The surface this minibinder covers on a bacterial carbonic anhydrase is strongly basic: lysines and arginines crowd a set of helices, with a smaller greasy patch beside them. Everything below, from structures to binding outcomes, is computed; nothing has been measured at the bench.

Target, carbonic anhydrase: MAKEGRCVTAINCMDGRVQLPLINYLKSRYRADYVDMITLPGPNKILAEKKDRCALRSVKRCSGISVNLHGSDLIVLAGHYDCGGNPANKKIQEKQTKKAAKLIRGWFPDVQIICLWINRNWQVKEIK

Starting binder, 84 residues: NMTREDMLKLVKKQQKHMEKRLKRHLKKKARKAGKGGEEEEDEDDEYDDNIDEDDLLEFAVLNMIMKNPPETPEALMYMFFYYQ

Computed backbone of the complex, before any changes:
């Protein structure tokens, strides 16, 4: 019997400080029962720059499993304050996150994609 | 649990999506080549239509699946979700 409940896909930094904040946000705001966490060091930069081919393939494969096998209809992509893998400021990270979302929309055109910023107080904010 | 039929529907859907991306990519490439190479692409495009080697490989695999679908759900699942 298939597992019941809402699955949401999260592409997030591996930084330990931003795991629970993002998961809790998705459970509360988007009523996620399960969060498929796909982590890399600074994934917004990695996806926006498109230089690390192995990382791009991995994110796409994991996202595809989450969407197509687990039934996720929502992918979130987060940048965060004090990111070691992406030391750019908030403004630059937001642009990178939006550029990365554009790539992900090309992969999964029927899935809602939301860009997020996790601030210095570890609160999750949506990027317009 | 996804059936073989459900997986084939997803493969076909993804195949059609890749066809649309390729058409848009080739259209942009033809326009760029005819205008001296300057990127007049509006940066607020909603989709990234660039096609790279990994996209072409995925498309080739999708085409192979649709032309000769694996008989078992296990083989199809492997080719579609976990292919190399």
């Amino acid at each position: 019997m298939a597992k019941e409940g809402r699955c949401v896909t999260a592409i997030n930094c591996m930084d330990g400080r931003v795991q629970l904040p993002l998961i809790n946000y998705l459970k509360s705001r988007y009523r996620a029962d399960y969060v498929d966490m796909i982590t890399l060091p600074g994934p917004n930069k990695i996806l926006a720059e498109k230089k690390d081919r192995c990382a791009l393939r991995s994110v796409k494969r994991c996202s595809g499993i989450s969407v197509n096998l687990h039934g996720s209809d929502l992918i979130v992509l987060a940048g965060h304050y004090d990111c070691g893998g992406n030391p750019a400021n908030k403004k630059i990270q937001e642009k990178q996150t939006k550029k990365a979302a554009k790539l992900i929309r090309g992969w999964f055109p029927d899935v809602q994609i939301i860009c997020l910023w996790i601030n210095r107080n570890w609160q999750v904010k949506e990027i317009k | 649990n996804m059936t073989r039929e459900d997986m084939l529907k997803l493969v076909k859907k993804q195949q059609k999506h890749m066809e649309k991306r390729l058409k848009r990519h080739l259209k942009k490439k033809a326009r760029k080549a005819g205008k001296g190479g300057e990127e007049e692409e509006d940066e607020d495009d909603e989709y990234d239509d660039n096609i790279d080697e990994d996209d072409l490989l995925e498309f080739a695999v999708l085409n192979m699946i649709m032309k000769n679908p694996p008989e078992t759900p296990e083989a199809l699942m492997y080719m579609f979700f976990y292919y190399q």

On the target, the basic residues are K50, R53, R57, K60, R61, K99, K102 and R105. The greasy patch centers on I65 and L69, with N68 between them, and a loop contributes P109 and the acidic D110. The starting binder meets the basic side with acids from its 45–58 stretch, lays F81 and Y82 of helix 3 on the greasy side, and runs helix 1 past N68, G106 and D110. Each round makes its mutations on the running best, which at first is this starting design.

## Round 1: M2V/R21Q/E46Q

M2, in the loop before helix 1, lightly touches the target's N68 and L69. R21, in helix 1, sits near K60, a neighbor of like charge. E46, in the acidic loop, packs against R105.

Variant M2V/R21Q/E46Q, scored against the target: no predicted change in affinity. The running best stays. V2 now brushes the target's M1 and L69, Q21 brushes G106, and Q46 makes slight contact with K102 and R105. Elsewhere, F81 adds packing on G64, while Y82 trades I65 for R61. E46 had no modelled salt bridge to lose, which may be why a neutral side chain is tolerated there.

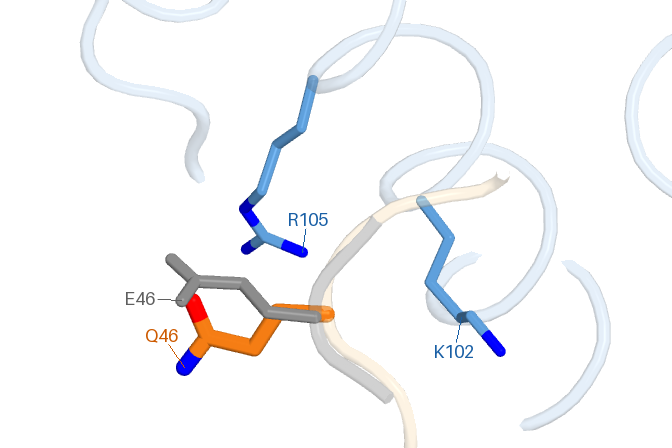
Close-up of E46Q near the target's K102 and R105, with the old side chain gray, the new one orange and target residues blue. Here and below, any dashes link polar atoms that lie close in one sampled model; some don't hold up in repeat predictions, and the text doesn't count them.

## Round 2: H17Q/D48G/D54E

H17, in helix 1, uses its side chain to hydrogen-bond the backbone of G106 and also packs on P109. D48, in the loop, forms a salt bridge with K50, pairs backbone to backbone with K102, and packs on K102 and L103. D54, in helix 2, forms salt bridges with R53 and R57.

The binder bearing H17Q/D48G/D54E is predicted to stick to the target worse than the running best, which is kept. The model does not settle on a binding arrangement, so there are no new contacts to read. Glycine has no side chain with which to answer K50, a plausible part of the loss, though three mutations share it.

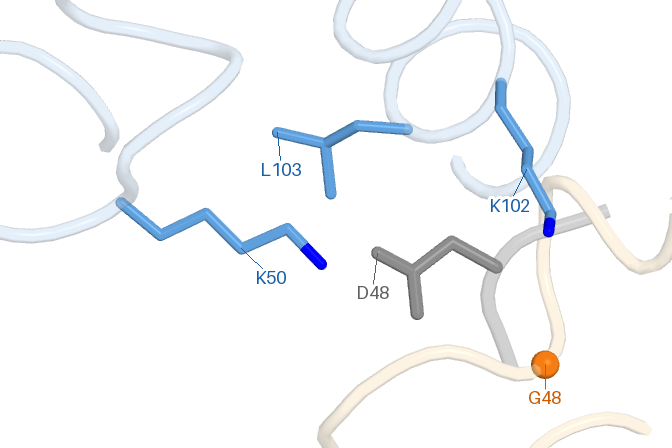
Close-up of D48G, laid onto the earlier design's pose, with the target's K50, K102 and L103.

## Round 3: H17D/D54N/Q84R

H17 and D54 hold the contacts just described. Q84, at the binder's C-terminal end, lightly touches R61.

Entry for H17D/D54N/Q84R; relative to the running best, predicted binding deteriorates, and the design is set aside. Again the variant has no reliably placed interface. Asparagine is close to aspartate in size but carries no charge, so it cannot keep the salt bridges to R53 and R57. That may matter here, but the round does not isolate it.

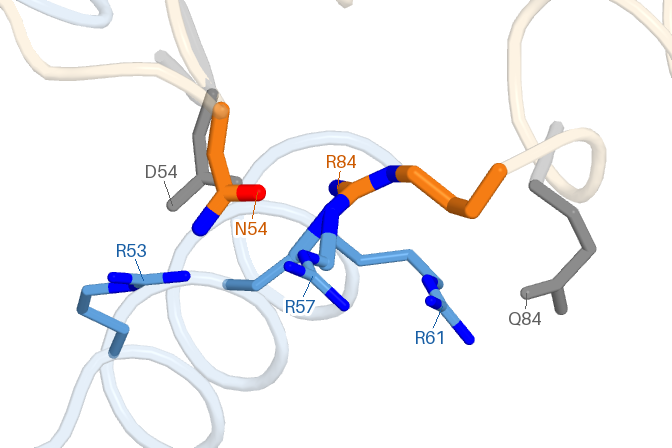
Close-up of D54N and Q84R, with the target's R53, R57 and R61.

## Round 4: E46Y/D54E/F80I

E46 packs on R105, D54 pairs with R53 and R57, and F80, in helix 3, makes slight contact with N68.

Flag on E46Y/D54E/F80I: a likely no-op for affinity, by prediction. The running best carries on. Y46 still packs on R105 and adds a hydrogen bond to it from its own backbone. E54 keeps R57 but loses R53, and I80 has no lasting contact. M2 now packs on L69, and the backbone of Y82 hydrogen-bonds R61. Glutamate retains the negative charge at position 54, which probably helps it pass.

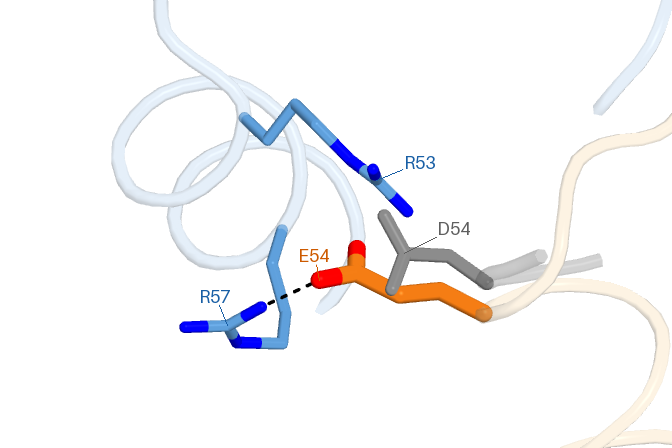
Close-up of D54E, with the target's R53 and R57.

## Round 5: Q14W/R21N/F81W

Q14, in helix 1, grazes W107. R21 sits near K60. F81, in helix 3, packs on I65, N68 and L69, at the heart of the greasy contact.

Mutant Q14W/R21N/F81W; the target binding is diminished, according to the model, and the running best is unchanged. No dependable pose emerges, so the fate of each contact is unknown. Tryptophan is bulkier than phenylalanine and may not fit against the same patch, but Q14W and R21N could equally be involved.

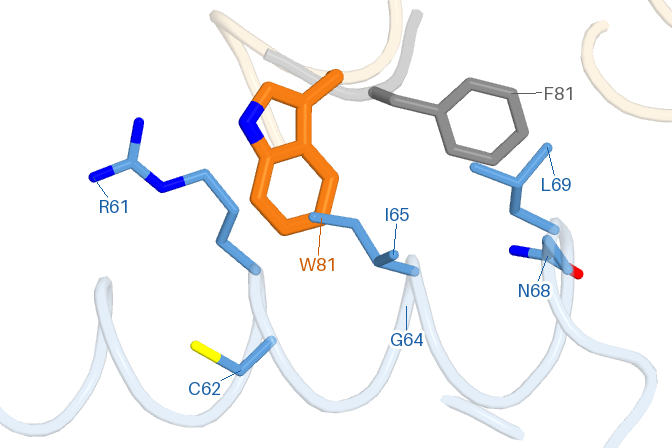
Close-up of F81W, laid onto the earlier design's pose, with the target's R61, C62, G64, I65, N68 and L69.

## Round 6: E46Q/D48Y

E46 packs on R105. D48 supplies the salt bridge to K50, the backbone pairing with K102, and packing on K102 and L103.

The model says E46Q/D48Y leaves the interface with the target intact; the predicted ranking is about level, and the running best stays. Q46 makes only slight contact with K102 and R105. Y48 loses the salt bridge but packs on K50, K102 and L103 and keeps the backbone pairing. E41 picks up a salt bridge with K102. The broad tyrosine ring may offset the missing charge through packing.

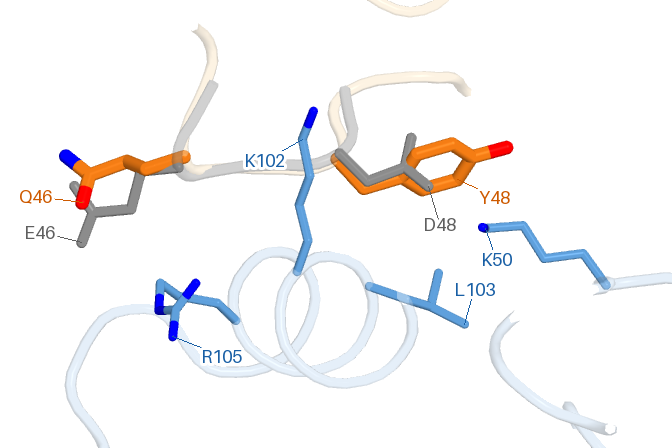
Close-up of D48Y and E46Q, with the target's K50, K102, L103 and R105.

## Round 7: D52E/D54Q/E58Y

These three acids face the basic helices. D52, just before helix 2, pairs with R53; D54 pairs with R53 and R57; E58, one turn further along helix 2, pairs with K60.

Variant D52E/D54Q/E58Y, scored against the target: a predicted loss in affinity. The running best remains in place. The model offers no trustworthy arrangement for the variant. Two of the three mutations remove a negative charge opposite lysine or arginine, a reasonable suspect for the loss, though their separate effects cannot be told apart.

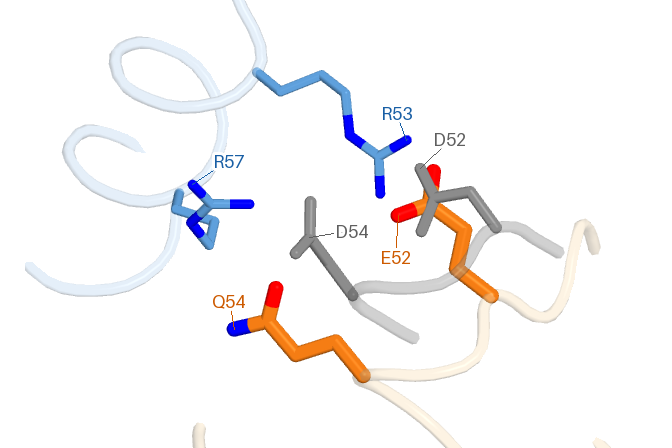
Close-up of D54Q and D52E, with the target's R53 and R57.

## Round 8: E46R/Y82M

E46 packs on R105, and Y82, in helix 3, packs on I65.

The binder bearing E46R/Y82M is predicted to stick to the target as well as the running best, so nothing is carried forward. R46 makes light contact with K102 and R105, while M82 packs on R61 instead of I65. The salt bridge from D52 to R53 disappears. Placing arginine among basic residues might be expected to hurt, yet the pair of mutations shows no net cost, and the contacts do not say why.

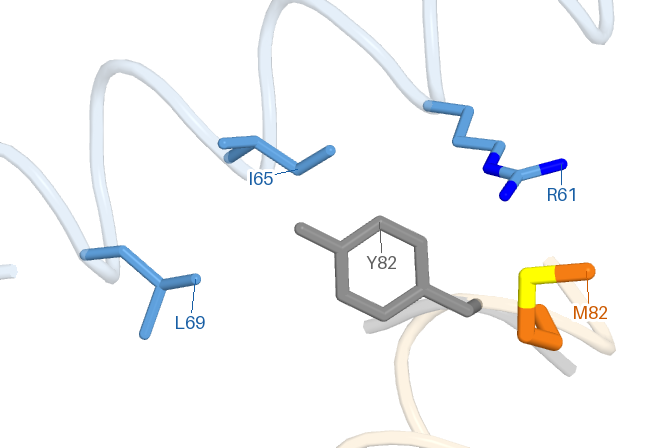
Close-up of Y82M, with the target's R61, I65 and L69.

## Round 9: H17N/E46P/F80M

H17 hydrogen-bonds the backbone of G106 and packs on P109. E46 packs on R105, and F80 lightly touches N68.

Entry for H17N/E46P/F80M; relative to the running best, predicted binding improves by a large margin, and all three mutations are carried forward. N17 preserves both of the histidine's contacts, as a smaller polar side chain plausibly can. P46 replaces packing with a backbone hydrogen bond to R105, and M80 has no steady contact. R21 and Y47 now pack on G106, and N50 packs on K50, while Y47 leaves P109 and D52 loses its salt bridge with R53. These modest exchanges do not explain so large a gain.

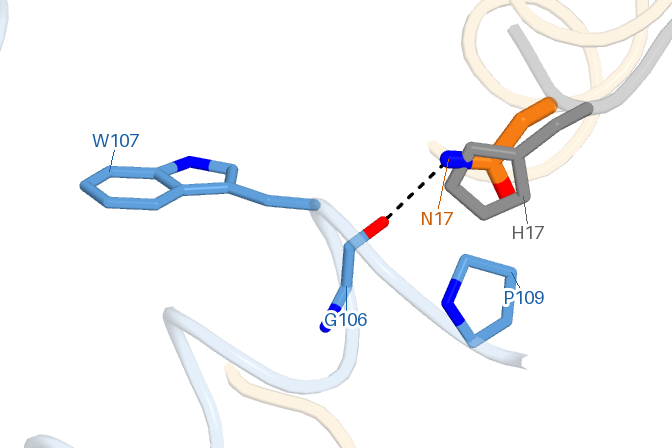
Close-up of H17N, with the target's G106, W107 and P109.

## Round 10: P46S/E58Y

In the new running best, P46 hydrogen-bonds R105 through its backbone, and E58 forms its salt bridge with K60.

Flag on P46S/E58Y: a possible affinity loss, and a large one by prediction. The running best stands. The modelled complex is too uncertain to yield contacts. Tyrosine has no negative charge to pair with K60, which may contribute, but the exchange of proline for serine is not tested separately.

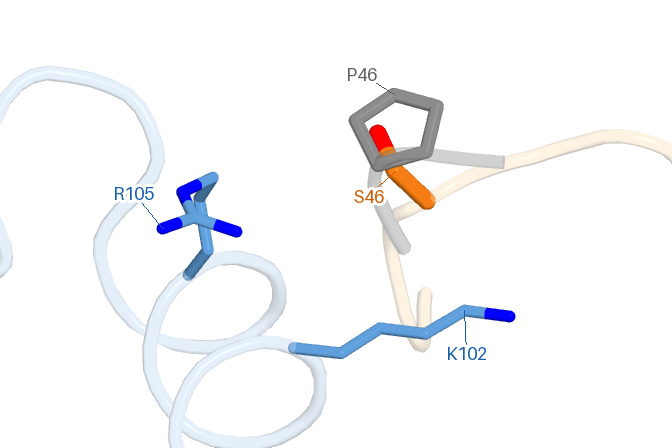
Close-up of P46S, with the target's K102 and R105.

## Round 11: N1L/N17S/E43L

N1, at the start of the binder, brushes the target's M1. N17 contacts G106 and P109. E43, in the acidic loop, hydrogen-bonds K102 through its backbone.

Mutant N1L/N17S/E43L; the target binding is greatly diminished in the prediction, and the running best is retained. No interface can be read with confidence. E43L removes a negative charge from a loop that faces basic residues, one possible contributor among three.

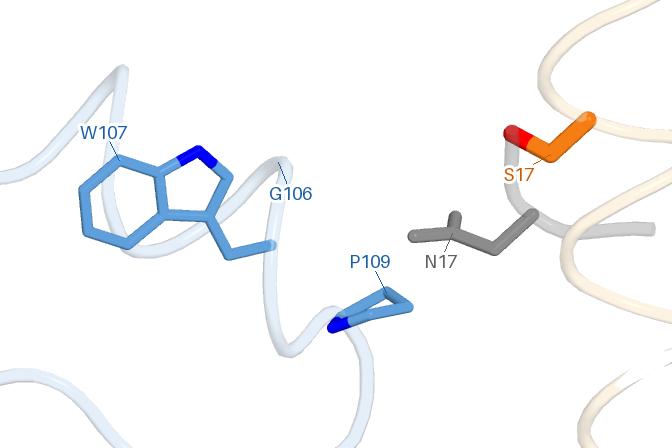
Close-up of N17S, with the target's G106, W107 and P109.

## Round 12: N17H/K67E

N17 hydrogen-bonds the backbone of G106 and packs on P109. K67, in helix 2, has no steady contact with the target. N17H restores the starting residue at that position.

The model says N17H/K67E weakens the interface with the target, and by a wide margin; the running best holds. H17 still packs on P109 but loses the hydrogen bond to G106, and Y47 no longer packs on G106. E67 remains out of contact. The lost polar contact may count, but it seems too small to explain the whole drop.

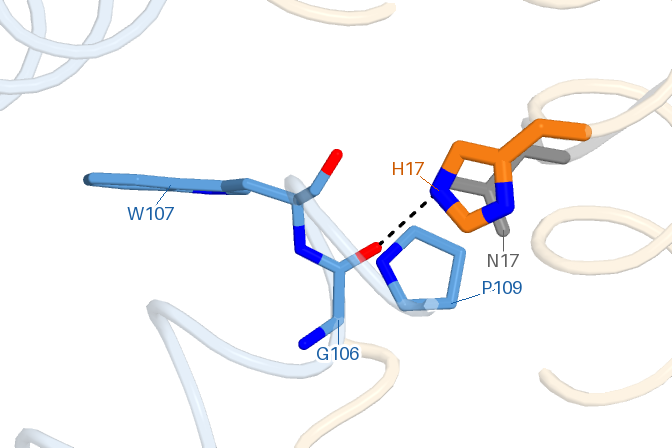
Close-up of N17H, with the target's G106, W107 and P109.

## Round 13: E41D/D48L

E41, in the acidic loop, forms a salt bridge with K99. D48 forms one with K50, pairs its backbone with K102, and packs on K50, K102 and L103.

Variant E41D/D48L, scored against the target: a large predicted loss in affinity. The running best is untouched. The variant gives no settled pose. Leucine cannot form a salt bridge, and a greasy side chain among lysines is a likely handicap, although E41D changes alongside it.

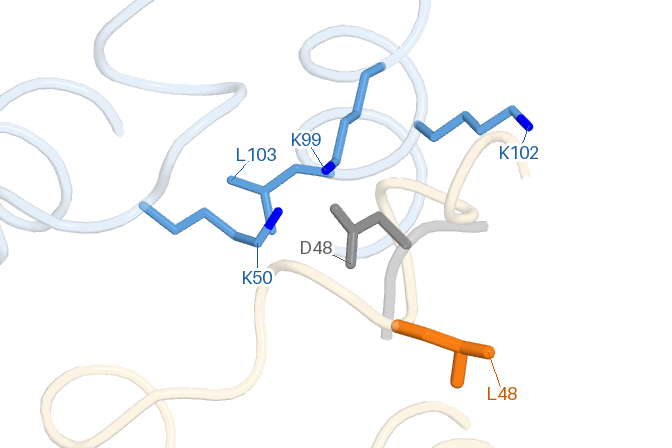
Close-up of D48L, laid onto the earlier design's pose, with the target's K50, K99, K102 and L103.

## Round 14: E71K/F81Y

E71, in a loop, does not touch the target. F81 packs on I65, N68 and L69 and hydrogen-bonds R61 through its backbone.

The binder bearing E71K/F81Y is predicted to stick to the target better than the running best, and both mutations are carried forward. Y81 keeps its backbone bond to R61 and its packing on I65 and L69, adds packing on G64, and hydrogen-bonds N68. D48 gains a salt bridge and packing with K99 but leaves L103. Tyrosine keeps the aromatic ring and adds a polar hydroxyl, which suits a greasy patch containing an asparagine. K71 remains out of contact, so any share it has is unexplained.

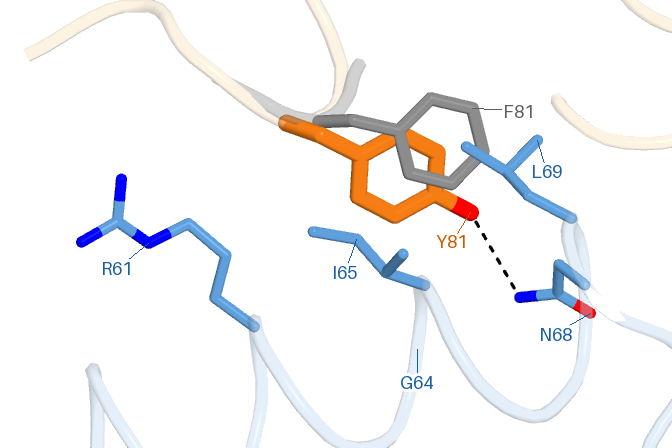
Close-up of F81Y, with the target's R61, G64, I65, N68 and L69.

## Round 15: M7F/K29L/A75E

M7, in helix 1, grazes L69. K29, also in helix 1, and A75, in helix 3, have no steady contact with the target.

Entry for M7F/K29L/A75E; relative to the running best, predicted binding persists essentially unchanged, and the design is not adopted. None of the three new residues holds a lasting contact. M2 gains packing on L69 and Q84 a hydrogen bond to N68, while D55 loses its salt bridge with K60, M77 leaves L69, and Y81 leaves G64. The gains and losses may roughly cancel.

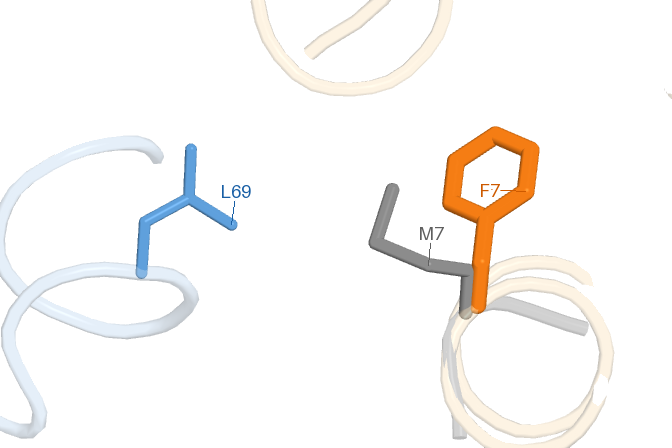
Close-up of M7F, with the target's L69.

## Round 16: L26K/K67E

L26, in helix 1, and K67, in helix 2, both lack steady contact with the target.

Flag on L26K/K67E: a possible affinity loss, predicted to be large. The running best continues. Both new residues also stay clear of the target. At a distance, D48 gives up its salt bridge and packing with K99 and returns to L103. Losing that charge pair may contribute, but the contacts do not account for the size of the fall. K67E has now appeared in two heavily losing rounds, each time with a partner.

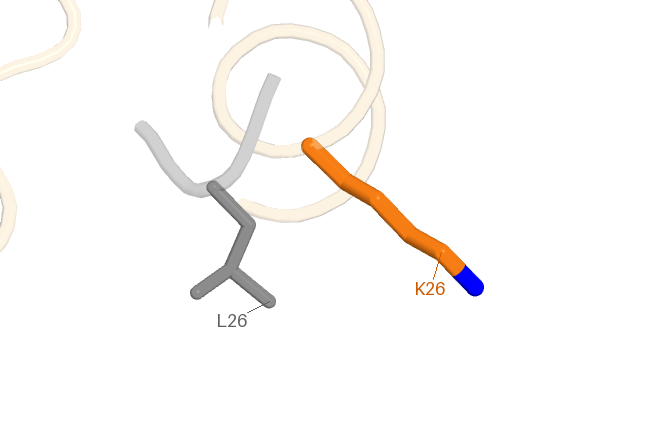
Close-up of L26K, where no target residue is close enough to be drawn.

## Round 17: K13L/D49E/E58A

K13, in helix 1, forms a salt bridge with D110, the acid on this side of the target. D49, in the loop, lightly touches L103 and G106. E58 pairs with K60.

Mutant K13L/D49E/E58A; the target binding is strongly diminished in the model, and the running best is kept. L13 and A58 make no steady contact, and E49 only grazes G106. The whole pose shifts: K20 takes over the salt bridge with D110, Q14 packs on N68, and R21 hydrogen-bonds the backbone of G106. L10 leaves N68, and N17 loses its hydrogen bonds to the backbones of G106 and W107. Leucine and alanine cannot replace the two original charge pairs, a probable factor in the loss.

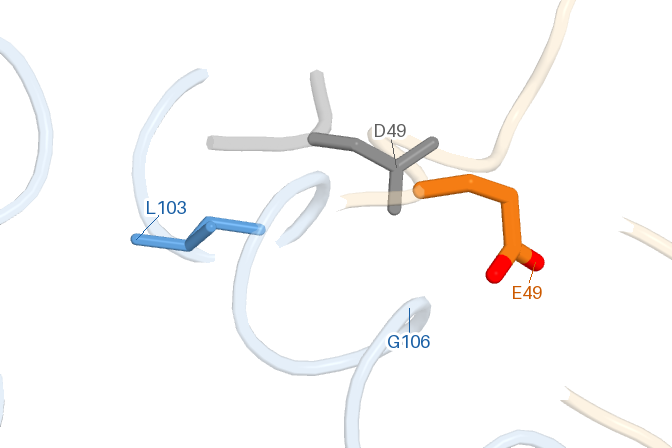
Close-up of D49E, with the target's L103 and G106.

## Round 18: L10T/R24L/D48F

L10, in helix 1, packs on N68. R24, further along that helix, brushes G106. D48 now forms salt bridges with both K50 and K99 and packs on K99 and K102.

The model says L10T/R24L/D48F weakens the interface with the target, again by a large predicted margin. The running best remains. No pose is firm enough to interpret. Phenylalanine brings an aromatic ring but no charge for the two lysines, which may be costly; L10T and R24L leave the cause open.

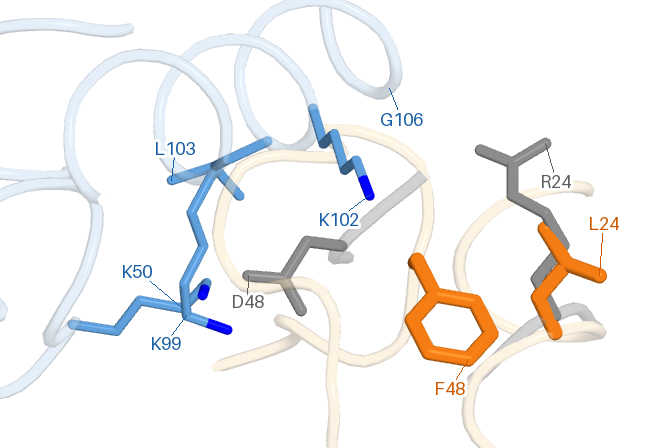
Close-up of D48F and R24L, laid onto the earlier design's pose, with the target's K50, K99, K102, L103 and G106.

## Round 19: L22M/H25Y/M77K

L22 and H25, both in helix 1, have no steady contact with the target. M77, in helix 3, packs on L69.

Variant L22M/H25Y/M77K, scored against the target: a predicted gain in affinity, and all three mutations are carried forward. M22 and Y25 still do not touch the target. K77 continues to pack on L69, presumably through the carbon-rich part of its long side chain, and D52 now packs on R53. The contacts hardly change, so they leave the gain largely unexplained.

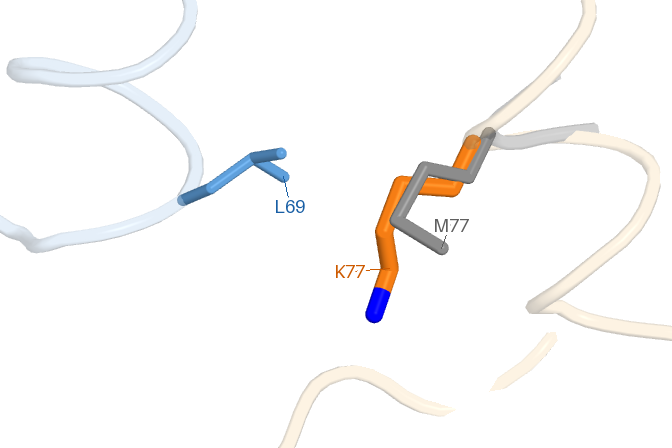
Close-up of M77K, with the target's L69.

## The best design and what this target wants

The design from round 19 is the overall best, predicted to bind far better than the starting one. It carries H17N, L22M, H25Y, E46P, E71K, M77K, F80M and F81Y.

Best design: NMTREDMLKLVKKQQKNMEKRMKRYLKKKARKAGKGGEEEEDEDDPYDDNIDEDDLLEFAVLNMIMKNPPKTPEALKYMMYYYQ

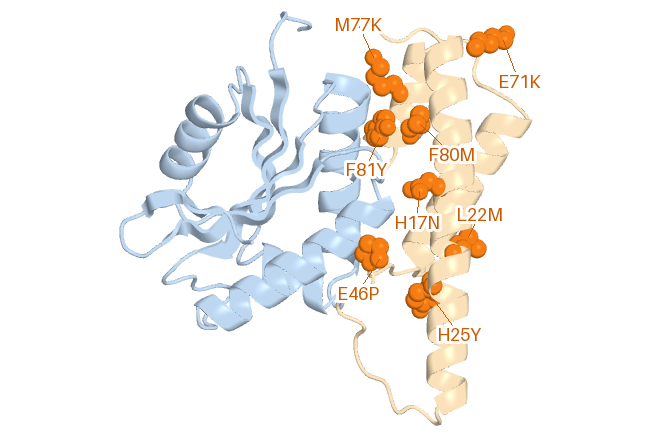
The whole final complex, with the target pale blue, the binder pale orange, and the side chains that differ from the start as orange spheres.

The predictions favor a binder that answers this basic surface with acids. In the best model, E41 pairs with K99, D48 with K50 and K99, E53 with R53, D54 with R53 and R57, and E58 with K60. At 54, glutamate passes in one round, while the uncharged asparagine and glutamine appear only in losing ones. At 58, tyrosine and alanine likewise appear only in losses. At 48, glycine, leucine and phenylalanine all fall in losing rounds, but tyrosine holds level in an earlier background, so the charge is favored there without being strictly required. All these mutations had partners, so the pattern is suggestive rather than proven.

Position 46 is more permissive: glutamine, tyrosine and arginine all pass, and proline arrives with the largest gain, though not alone. At 17, asparagine is the favored small polar residue, reaching the backbones of G106 and W107. On the greasy side, position 81 favors an aromatic ring with a hydroxyl, as tyrosine provides for I65, L69 and N68; tryptophan appears only in a loss. K13 is worth keeping opposite D110, the exception to the acidic rule.

What the predictions advise against is stripping acids from the stretch facing the lysines and arginines, or putting greasy side chains at 48. They also counsel caution with K67E, far from any contact yet present in two large losses. Residues that never touch the target can still accompany large changes, and contacts alone do not explain them.